# Mutating a minibinder against a Chitinophagaceae DUF4890 domain-containing protein

Target, a DUF4890 domain-containing protein from Chitinophagaceae: MKKILLVCCFAVLGATSFAQSGPTDAPVSKEEKARQKARQEQDLNDAFKATGLTDSQVSSVREVLETASKASKELKANTALTEDQKVEAKKKISDDKNTRLKEIMGADTYRKWNEVRKEQKARASAE

Starting minibinder: GMDREELRKRIEAIFKEAYWNSDEFTSEEFDALVNLVFKKFPDVPRKEIVKIISDLADKYFFDI

All structures and binding effects here are model predictions, so experiments might show something different.

## 1. D to P at position 58

The starting binder served as the first template, and this mutation fell in its third helix. The template had no reliable placement on the target, so the contacts of D58 were unknown.

Predicted binding strength for the variant seemed lower than for the template. It could not be placed reliably either. Proline lacks the backbone NH that a helix uses for hydrogen bonding, so it may have disturbed the binder's fold.

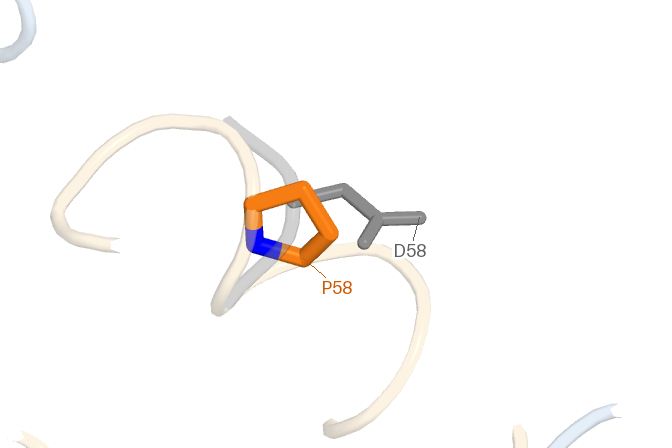
D to P at position 58, with the old side chain gray and the new one orange; target residues, blue in close-ups, are too distant to appear here. Throughout, dashed lines are the polar contacts of just the one model drawn; the text counts only contacts that most of the models share.

## 2. S to H at position 27, F to M at position 62

Binder S27 sat in helix 2 and F62 in the loop at the C-terminus, neither with known target partners.

Predicted affinity after these mutations stood below that of the template. The binding mode remained uncertain, so contacts could not explain the loss, and neither mutation could be singled out.

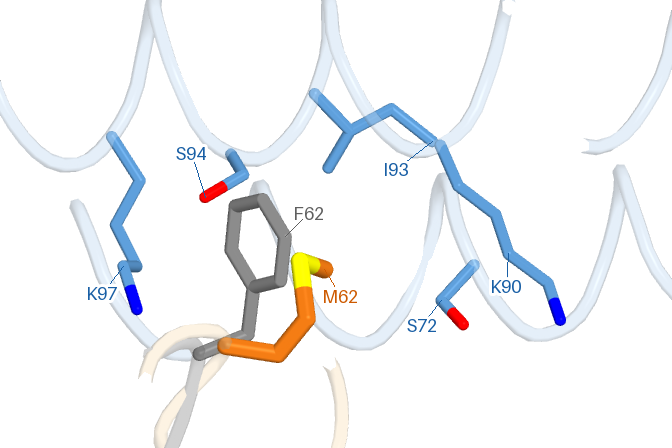
F to M at position 62, with target S72, K90, I93, S94 and K97.

## 3. W to F at position 20, Y to K at position 60

This variant shrank a loop aromatic and replaced a helix 3 aromatic with a positive charge. What the old side chains touched was unknown.

The modelled interaction with the target suffered relative to the template. Again no dependable complex emerged. Lost aromatic packing was one possible cause, but there were no contacts to support it.

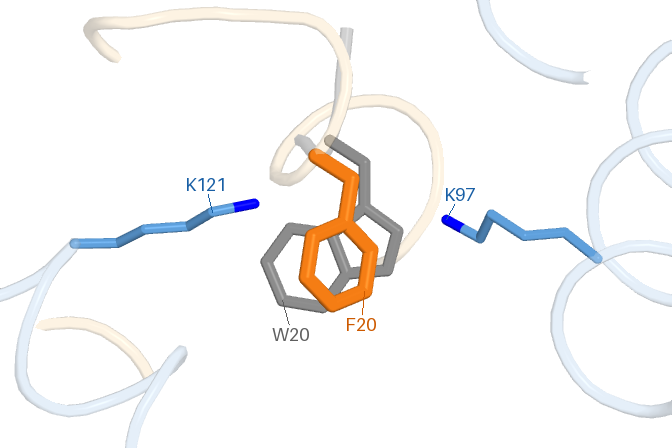
W to F at position 20, with target K97 and K121.

## 4. D to E at position 31

Binder D31, in helix 2, had no assignable contacts. Glutamate kept its charge and added a methylene.

When assessed, the binder was predicted to perform about like the template, which was retained. Its position on the target stayed unresolved, so the result said little about the preferred side-chain length.

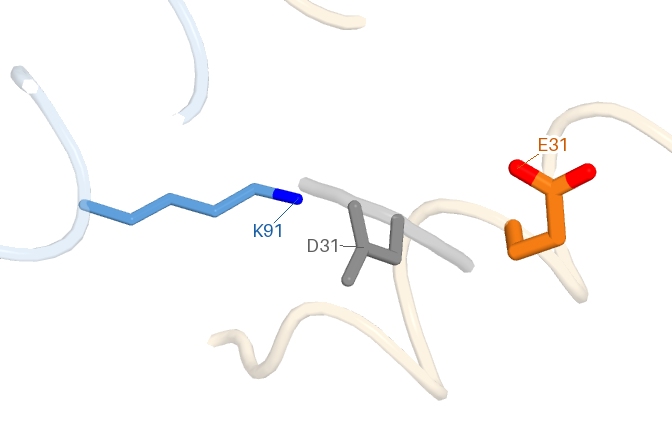
D to E at position 31, with target K91.

## 5. Y to V at position 19

A small branched side chain replaced a loop tyrosine whose partners were unknown.

The prediction flagged a possible no-op for affinity, and the starting binder remained the template. V19 lay against target K118 and made a backbone hydrogen bond to it. Such a bond needs no aromatic ring, though these contacts brought no evident advantage.

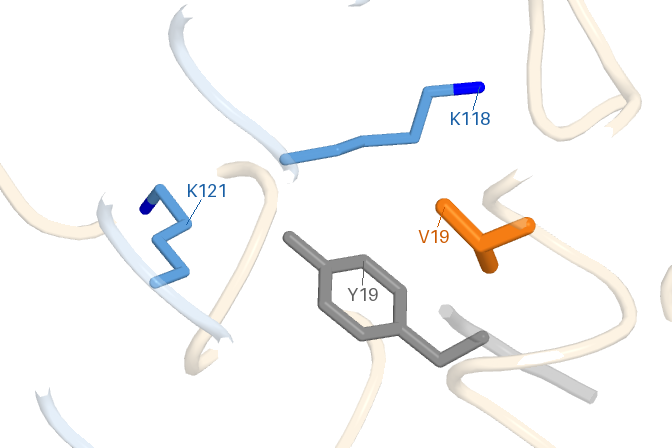
Y to V at position 19, with target K118 and K121.

## 6. E to P at position 24, F to W at position 25

These neighbours sat in the binder loop leading into helix 2. Neither had established contacts in the template.

With both mutations, the binder was expected to bind much more strongly, and it became the template. It now had a defined placement, with W25 resting against target V87 and K90, while P24 made no lasting target contact.

The broad indole probably suited the nonpolar surface formed by a valine and the hydrocarbon stem of a lysine. Proline may have helped by stiffening the loop, but the two contributions were not separated.

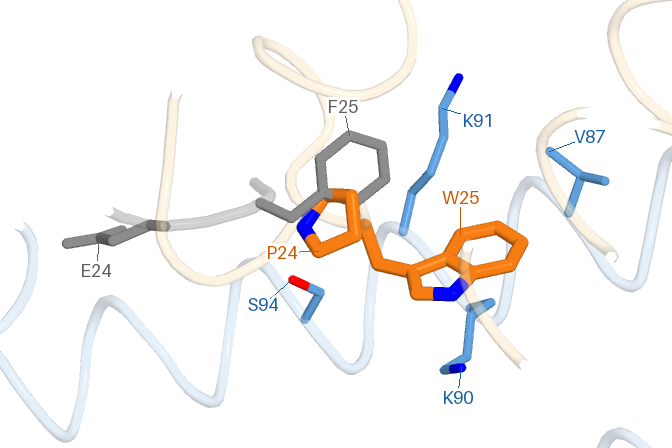
E to P at position 24 and F to W at position 25, with target V87, K90, K91 and S94.

## 7. F to Y at position 61

Binder F61, in the C-terminal loop, only grazed target K97 and K121. The mutation added a hydroxyl to its ring.

Computed binding strength seemed higher than for the template, and the mutation was carried forward. Y61 hydrogen-bonded to target K97, and binder Y19 gained a backbone hydrogen bond to target K118. The hydroxyl likely helped by giving the lysine's amino group a partner that phenylalanine could not supply.

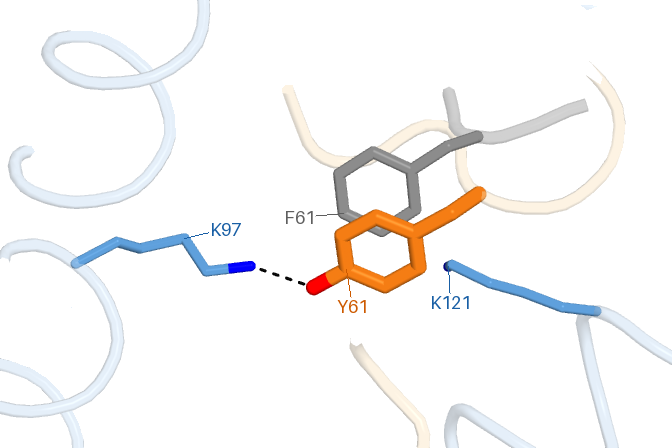
F to Y at position 61, with target K97 and K121.

## 8. D to R at position 31

In the current template, D31 of helix 2 formed a salt bridge with target K91. Arginine reversed its charge.

Predicted affinity after the mutation stood far below that of the template. R31 paired with target E88 instead, and the binder shifted. New contacts appeared, including binder W20 against target A122, but binder S22, D23 and T26 lost interactions with target R117, K97 and S94, respectively. The replacement salt bridge apparently could not make up for unseating that loop.

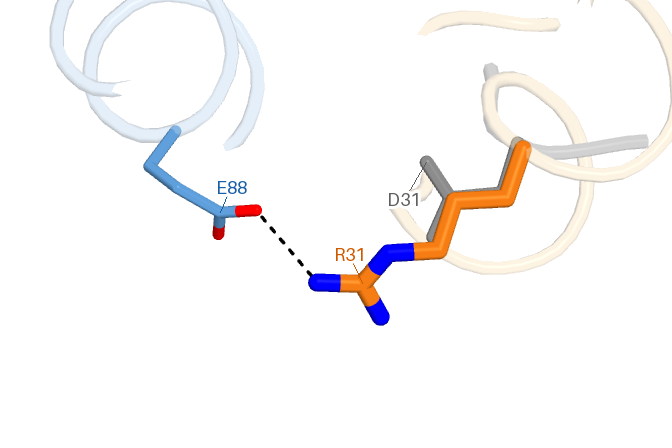
D to R at position 31, with target E88.

## 9. Y to Q at position 60

Binder Y60, at the end of helix 3, leaned against target S125.

The predicted interaction was essentially unaffected, and the template stayed. Q60 only brushed target K121 and S125, and binder F62 lost its packing against target Q40. These contacts probably contributed little.

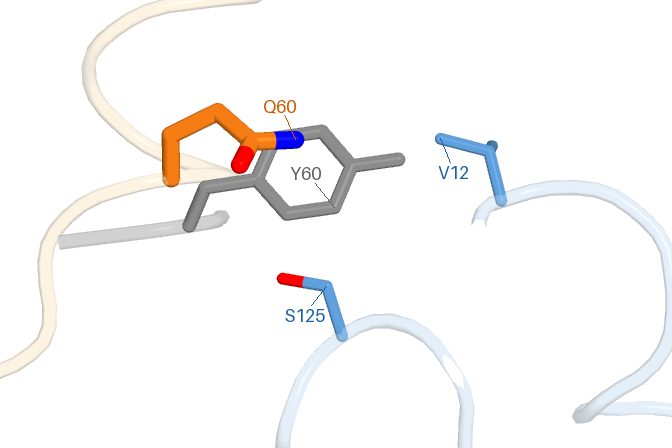
Y to Q at position 60, with target V12 and S125.

## 10. D to A at position 23

The binder's loop residue D23 hydrogen-bonded to target S94 and N98 and formed a salt bridge with target K97. Alanine left just a methyl group.

On assessment, the variant was predicted to underperform the template by a wide margin. The binder moved, leaving A23 against target N114 and K118, and binder W25 came away from target K90. Binder Y19 and S22 also lost contacts. The short carboxylate likely held the loop in register by matching both the charge and the hydrogen-bond donors of this patch.

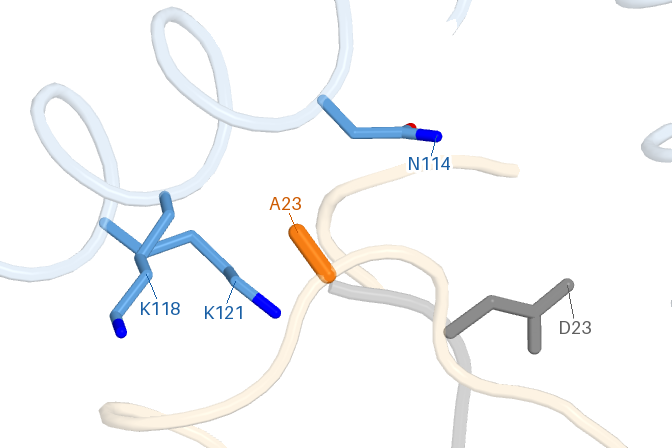
D to A at position 23, with target N114, K118 and K121.

## 11. Y to F at position 19

Binder Y19 lay against target K118 and A122, with a backbone hydrogen bond to K118. The mutation removed its hydroxyl.

This was flagged as a possible no-op for predicted affinity and was not kept. F19 retained only a light touch on target K118. Together with the valine in variant 5, this suggested that little depended on having tyrosine here.

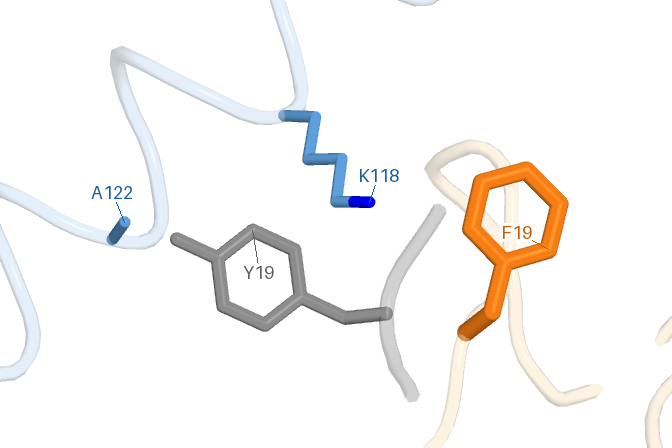
Y to F at position 19, with target K118 and A122.

## 12. S to P at position 27, F to N at position 62

Binder S27 made both backbone and side-chain hydrogen bonds to target D95, while binder F62 rested against target Q40.

Once mutated this way, the binder was expected to bind far less strongly than the template, and it no longer had a trustworthy placement. Proline has neither a hydroxyl nor a backbone NH to offer an aspartate, which was a plausible cause. Losing the ring at position 62 could also have mattered.

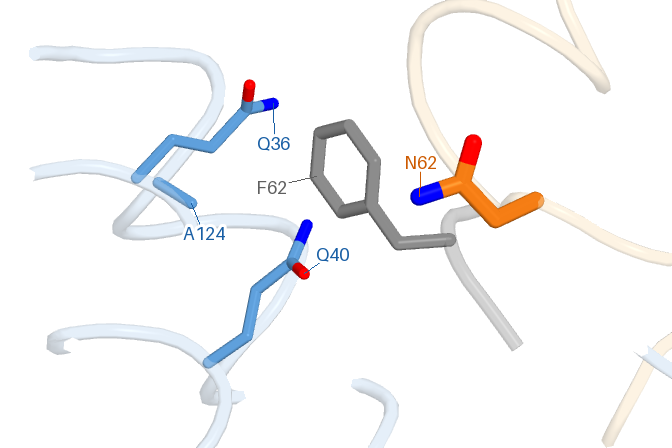
F to N at position 62, overlaid on the template's complex with target Q36, Q40 and A124.

## 13. T to G at position 26, I to E at position 64

The binder's loop residue T26 made a backbone hydrogen bond to target S94 and packed against N98. Its terminal I64 contacted target A68, K90 and S94.

Modelled binding strength seemed much lower than for the template. The binder shifted, with G26 only skimming target S94, D95 and N98, and E64 forming a salt bridge with target R117. Binder D23 lost its hydrogen bond to target S94. Glycine may have loosened the loop, or the new charge may have drawn the tail from its packing site.

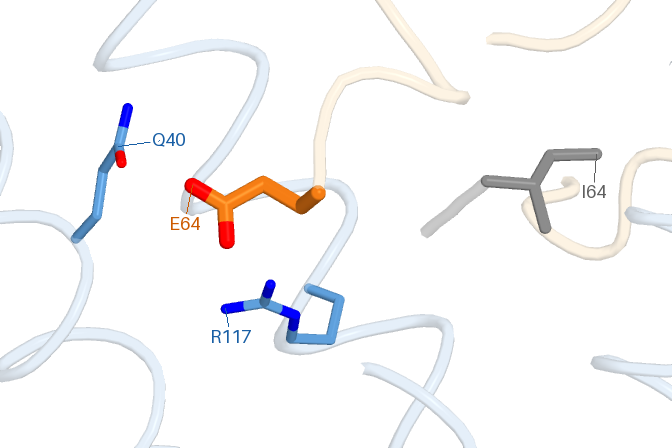
I to E at position 64, with target Q40 and R117.

## 14. F to L at position 30, K to V at position 51

Binder F30, in helix 2, packed against target V87 and K91. K51, in helix 3, had no consistent target partner.

Computed affinity after the pair stood far below that of the template, and the complex became uncertain. Leucine may have covered the patch around target V87 less well than a flat ring. However, valine is a poor helix former, so position 51 could have shared the blame.

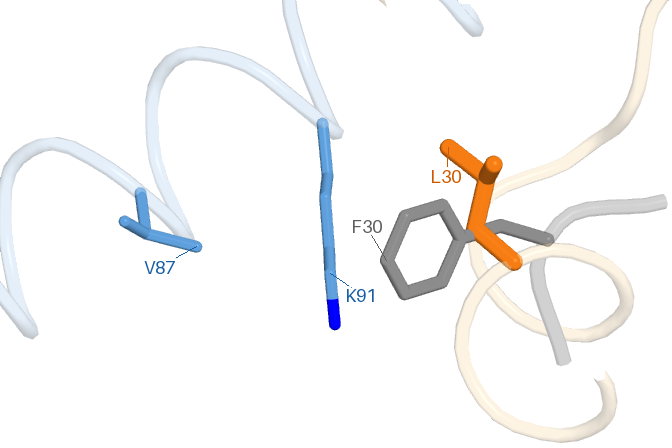
F to L at position 30, with target V87 and K91.

## 15. N to D at position 21, V to L at position 50

The binder's loop residue N21 had only marginal contact with target K118, and V50 in helix 3 sat against target V87.

The predicted interaction suffered badly compared with the template. D21 still hardly reached target K118, and L50 made only glancing contact with target E83, D84 and V87. The binder moved, bringing its D31 near the like-charged target E88 and breaking the bonds from its D23 to target S94 and K97. The bulkier leucine might have forced that move, though the added charge was not ruled out.

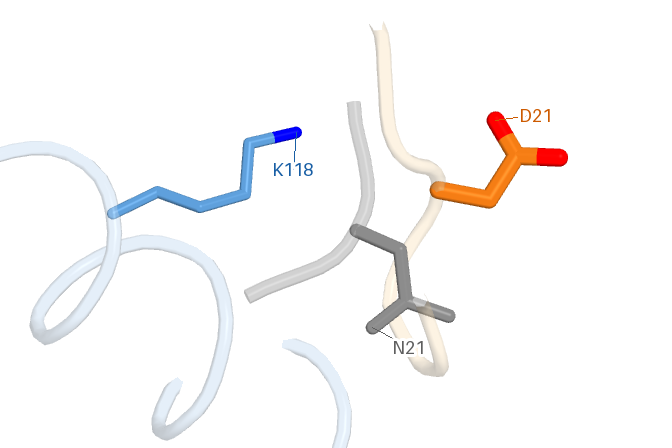
N to D at position 21, with target K118.

## 16. V to A at position 37, Y to R at position 61

Binder V37, in helix 2, made no persistent target contact, while Y61 hydrogen-bonded to target K97.

When assessed, this binder was predicted to outperform the template, and both mutations were carried forward. A37 stayed out of the interface, and R61 sat near target K97, a pairing of like charges that would normally repel.

The binder also shifted. Its S22 and K59 gained backbone hydrogen bonds to target N114 and K121, respectively, and its D23 packed against target K97. Meanwhile binder K47, V50 and F62 lost contacts with target D84, V87 and Q40. The contacts at the mutated sites did not explain the gain. The new seating may have, but neither mutation could take the credit alone.

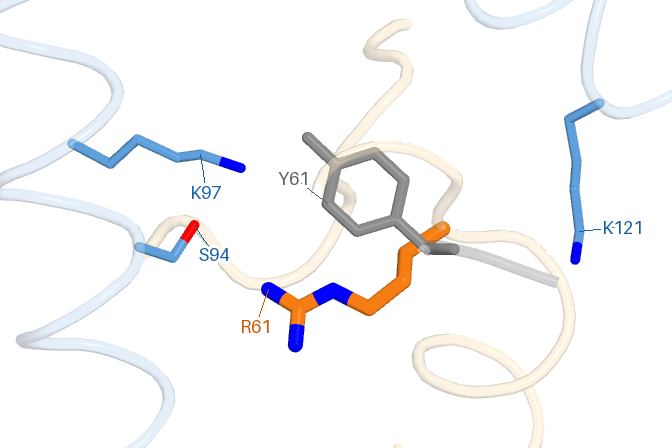
Y to R at position 61, with target S94, K97 and K121.

## 17. W to F at position 25, F to M at position 62

In the new template, binder W25 lay across target V87, K90 and K91, and binder F62 against target R117, Q120 and K121.

The prediction flagged a possible large affinity loss, with no reliable binding mode. Returning to the smaller ring probably undid packing gained in variant 6. Still, methionine at position 62 had also appeared in the unfavorable variant 2, so tryptophan's role was not isolated.

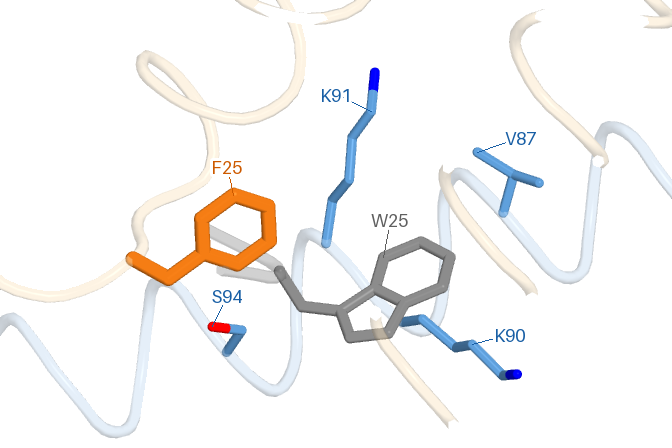
W to F at position 25, overlaid on the template's complex with target V87, K90, K91 and S94.

## 18. Y to E at position 19, W to E at position 25

Two binder loop aromatics became acids. Y19 had packed against target K118 and made a backbone hydrogen bond to it, and W25 had covered target V87, K90 and K91.

With these mutations, the binder was expected to bind much less strongly than the template. No credible placement remained, even though both sites had faced lysines. Those lysines may have served mainly as nonpolar packing surfaces. Position 25 was the likelier culprit, as position 19 had tolerated other residues, although never a charged one.

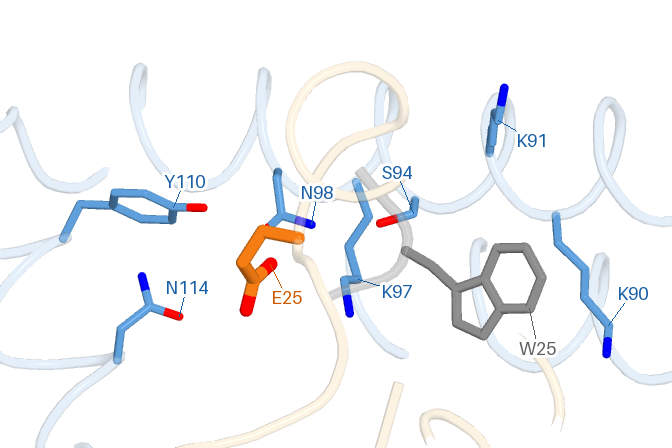
W to E at position 25, overlaid on the template's complex with target residues including K90, K91, S94 and K97.

## 19. W to L at position 25, D to Y at position 31

Both old binder residues engaged target K91: D31 through a salt bridge, and W25 through packing that extended to target V87 and K90.

Predicted binding strength seemed far lower than for the template, and the variant could not be positioned with confidence. Leucine may have been too small to replace the indole, while tyrosine removed the charge pairing. Either or both could have caused the drop.

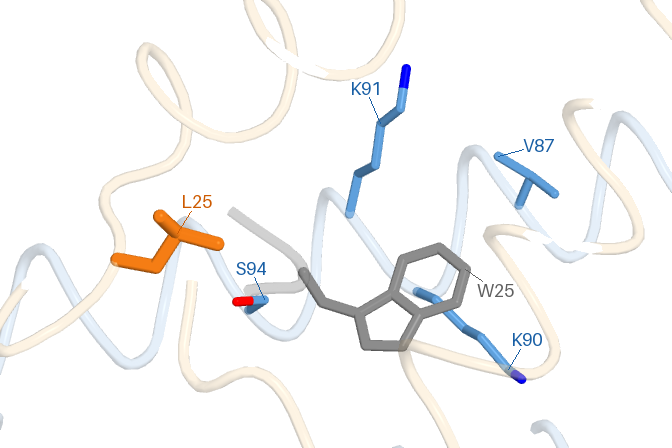
W to L at position 25, overlaid on the template's complex with target V87, K90, K91 and S94.

## What the predictions favored against this target

The best design overall was variant 16: GMDREELRKRIEAIFKEAYWNSDPWTSEEFDALVNLAFKKFPDVPRKEIVKIISDLADKYRFDI

Relative to the start, it carried E to P at position 24, F to W at position 25, V to A at position 37 and F to R at position 61, the last by way of tyrosine. It was predicted to bind far better than the starting binder, with a confidently modelled interface.

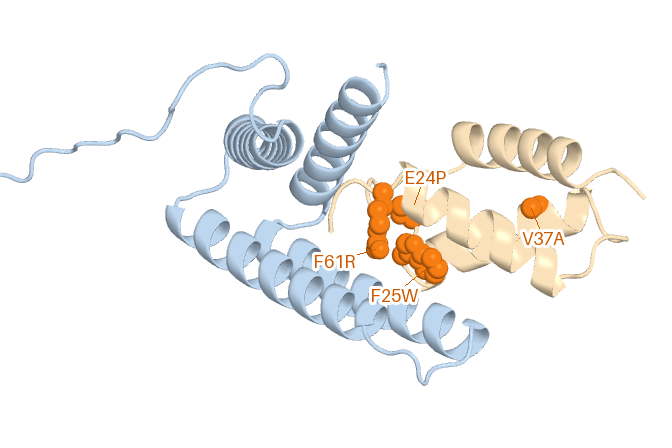
The whole final complex, with the target pale blue, the binder pale orange and side chains that differ from the start as orange spheres.

The binder loop leading into helix 2, along with the start of that helix, carried much of the interface. The clearest preferences, each backed by a single mutation, were for aspartate at position 23, facing target S94, K97 and N98, and an acid at position 31, facing target K91. The predictions also favored large aromatics, W25 and F30, over target V87 and its neighbouring lysines, although that evidence came from paired mutations.

Small polar binder residues supplied hydrogen bonds around this core: N21 and S22 to target N114, T26 to target S94, and S27 to target D95. Toward the C-terminus, binder D58 paired with target K90 and binder D63 with target K97 and R117. Binder F62 packed against target R117, Q120 and K121, and binder I64 against target A68. Positions 19 and 60 tolerated some uncharged replacements, and position 61 accommodated tyrosine or, alongside A37, arginine.

The predictions disfavored removing the acid at position 23 or reversing the charge at position 31. With less certainty about the cause, they also disfavored smaller side chains at positions 25 and 30, glycine at 26, proline at 27 and replacement of the hydrophobic tail residues F62 and I64. New salt bridges did not pay off when the binder's central loop lost its contacts in the process.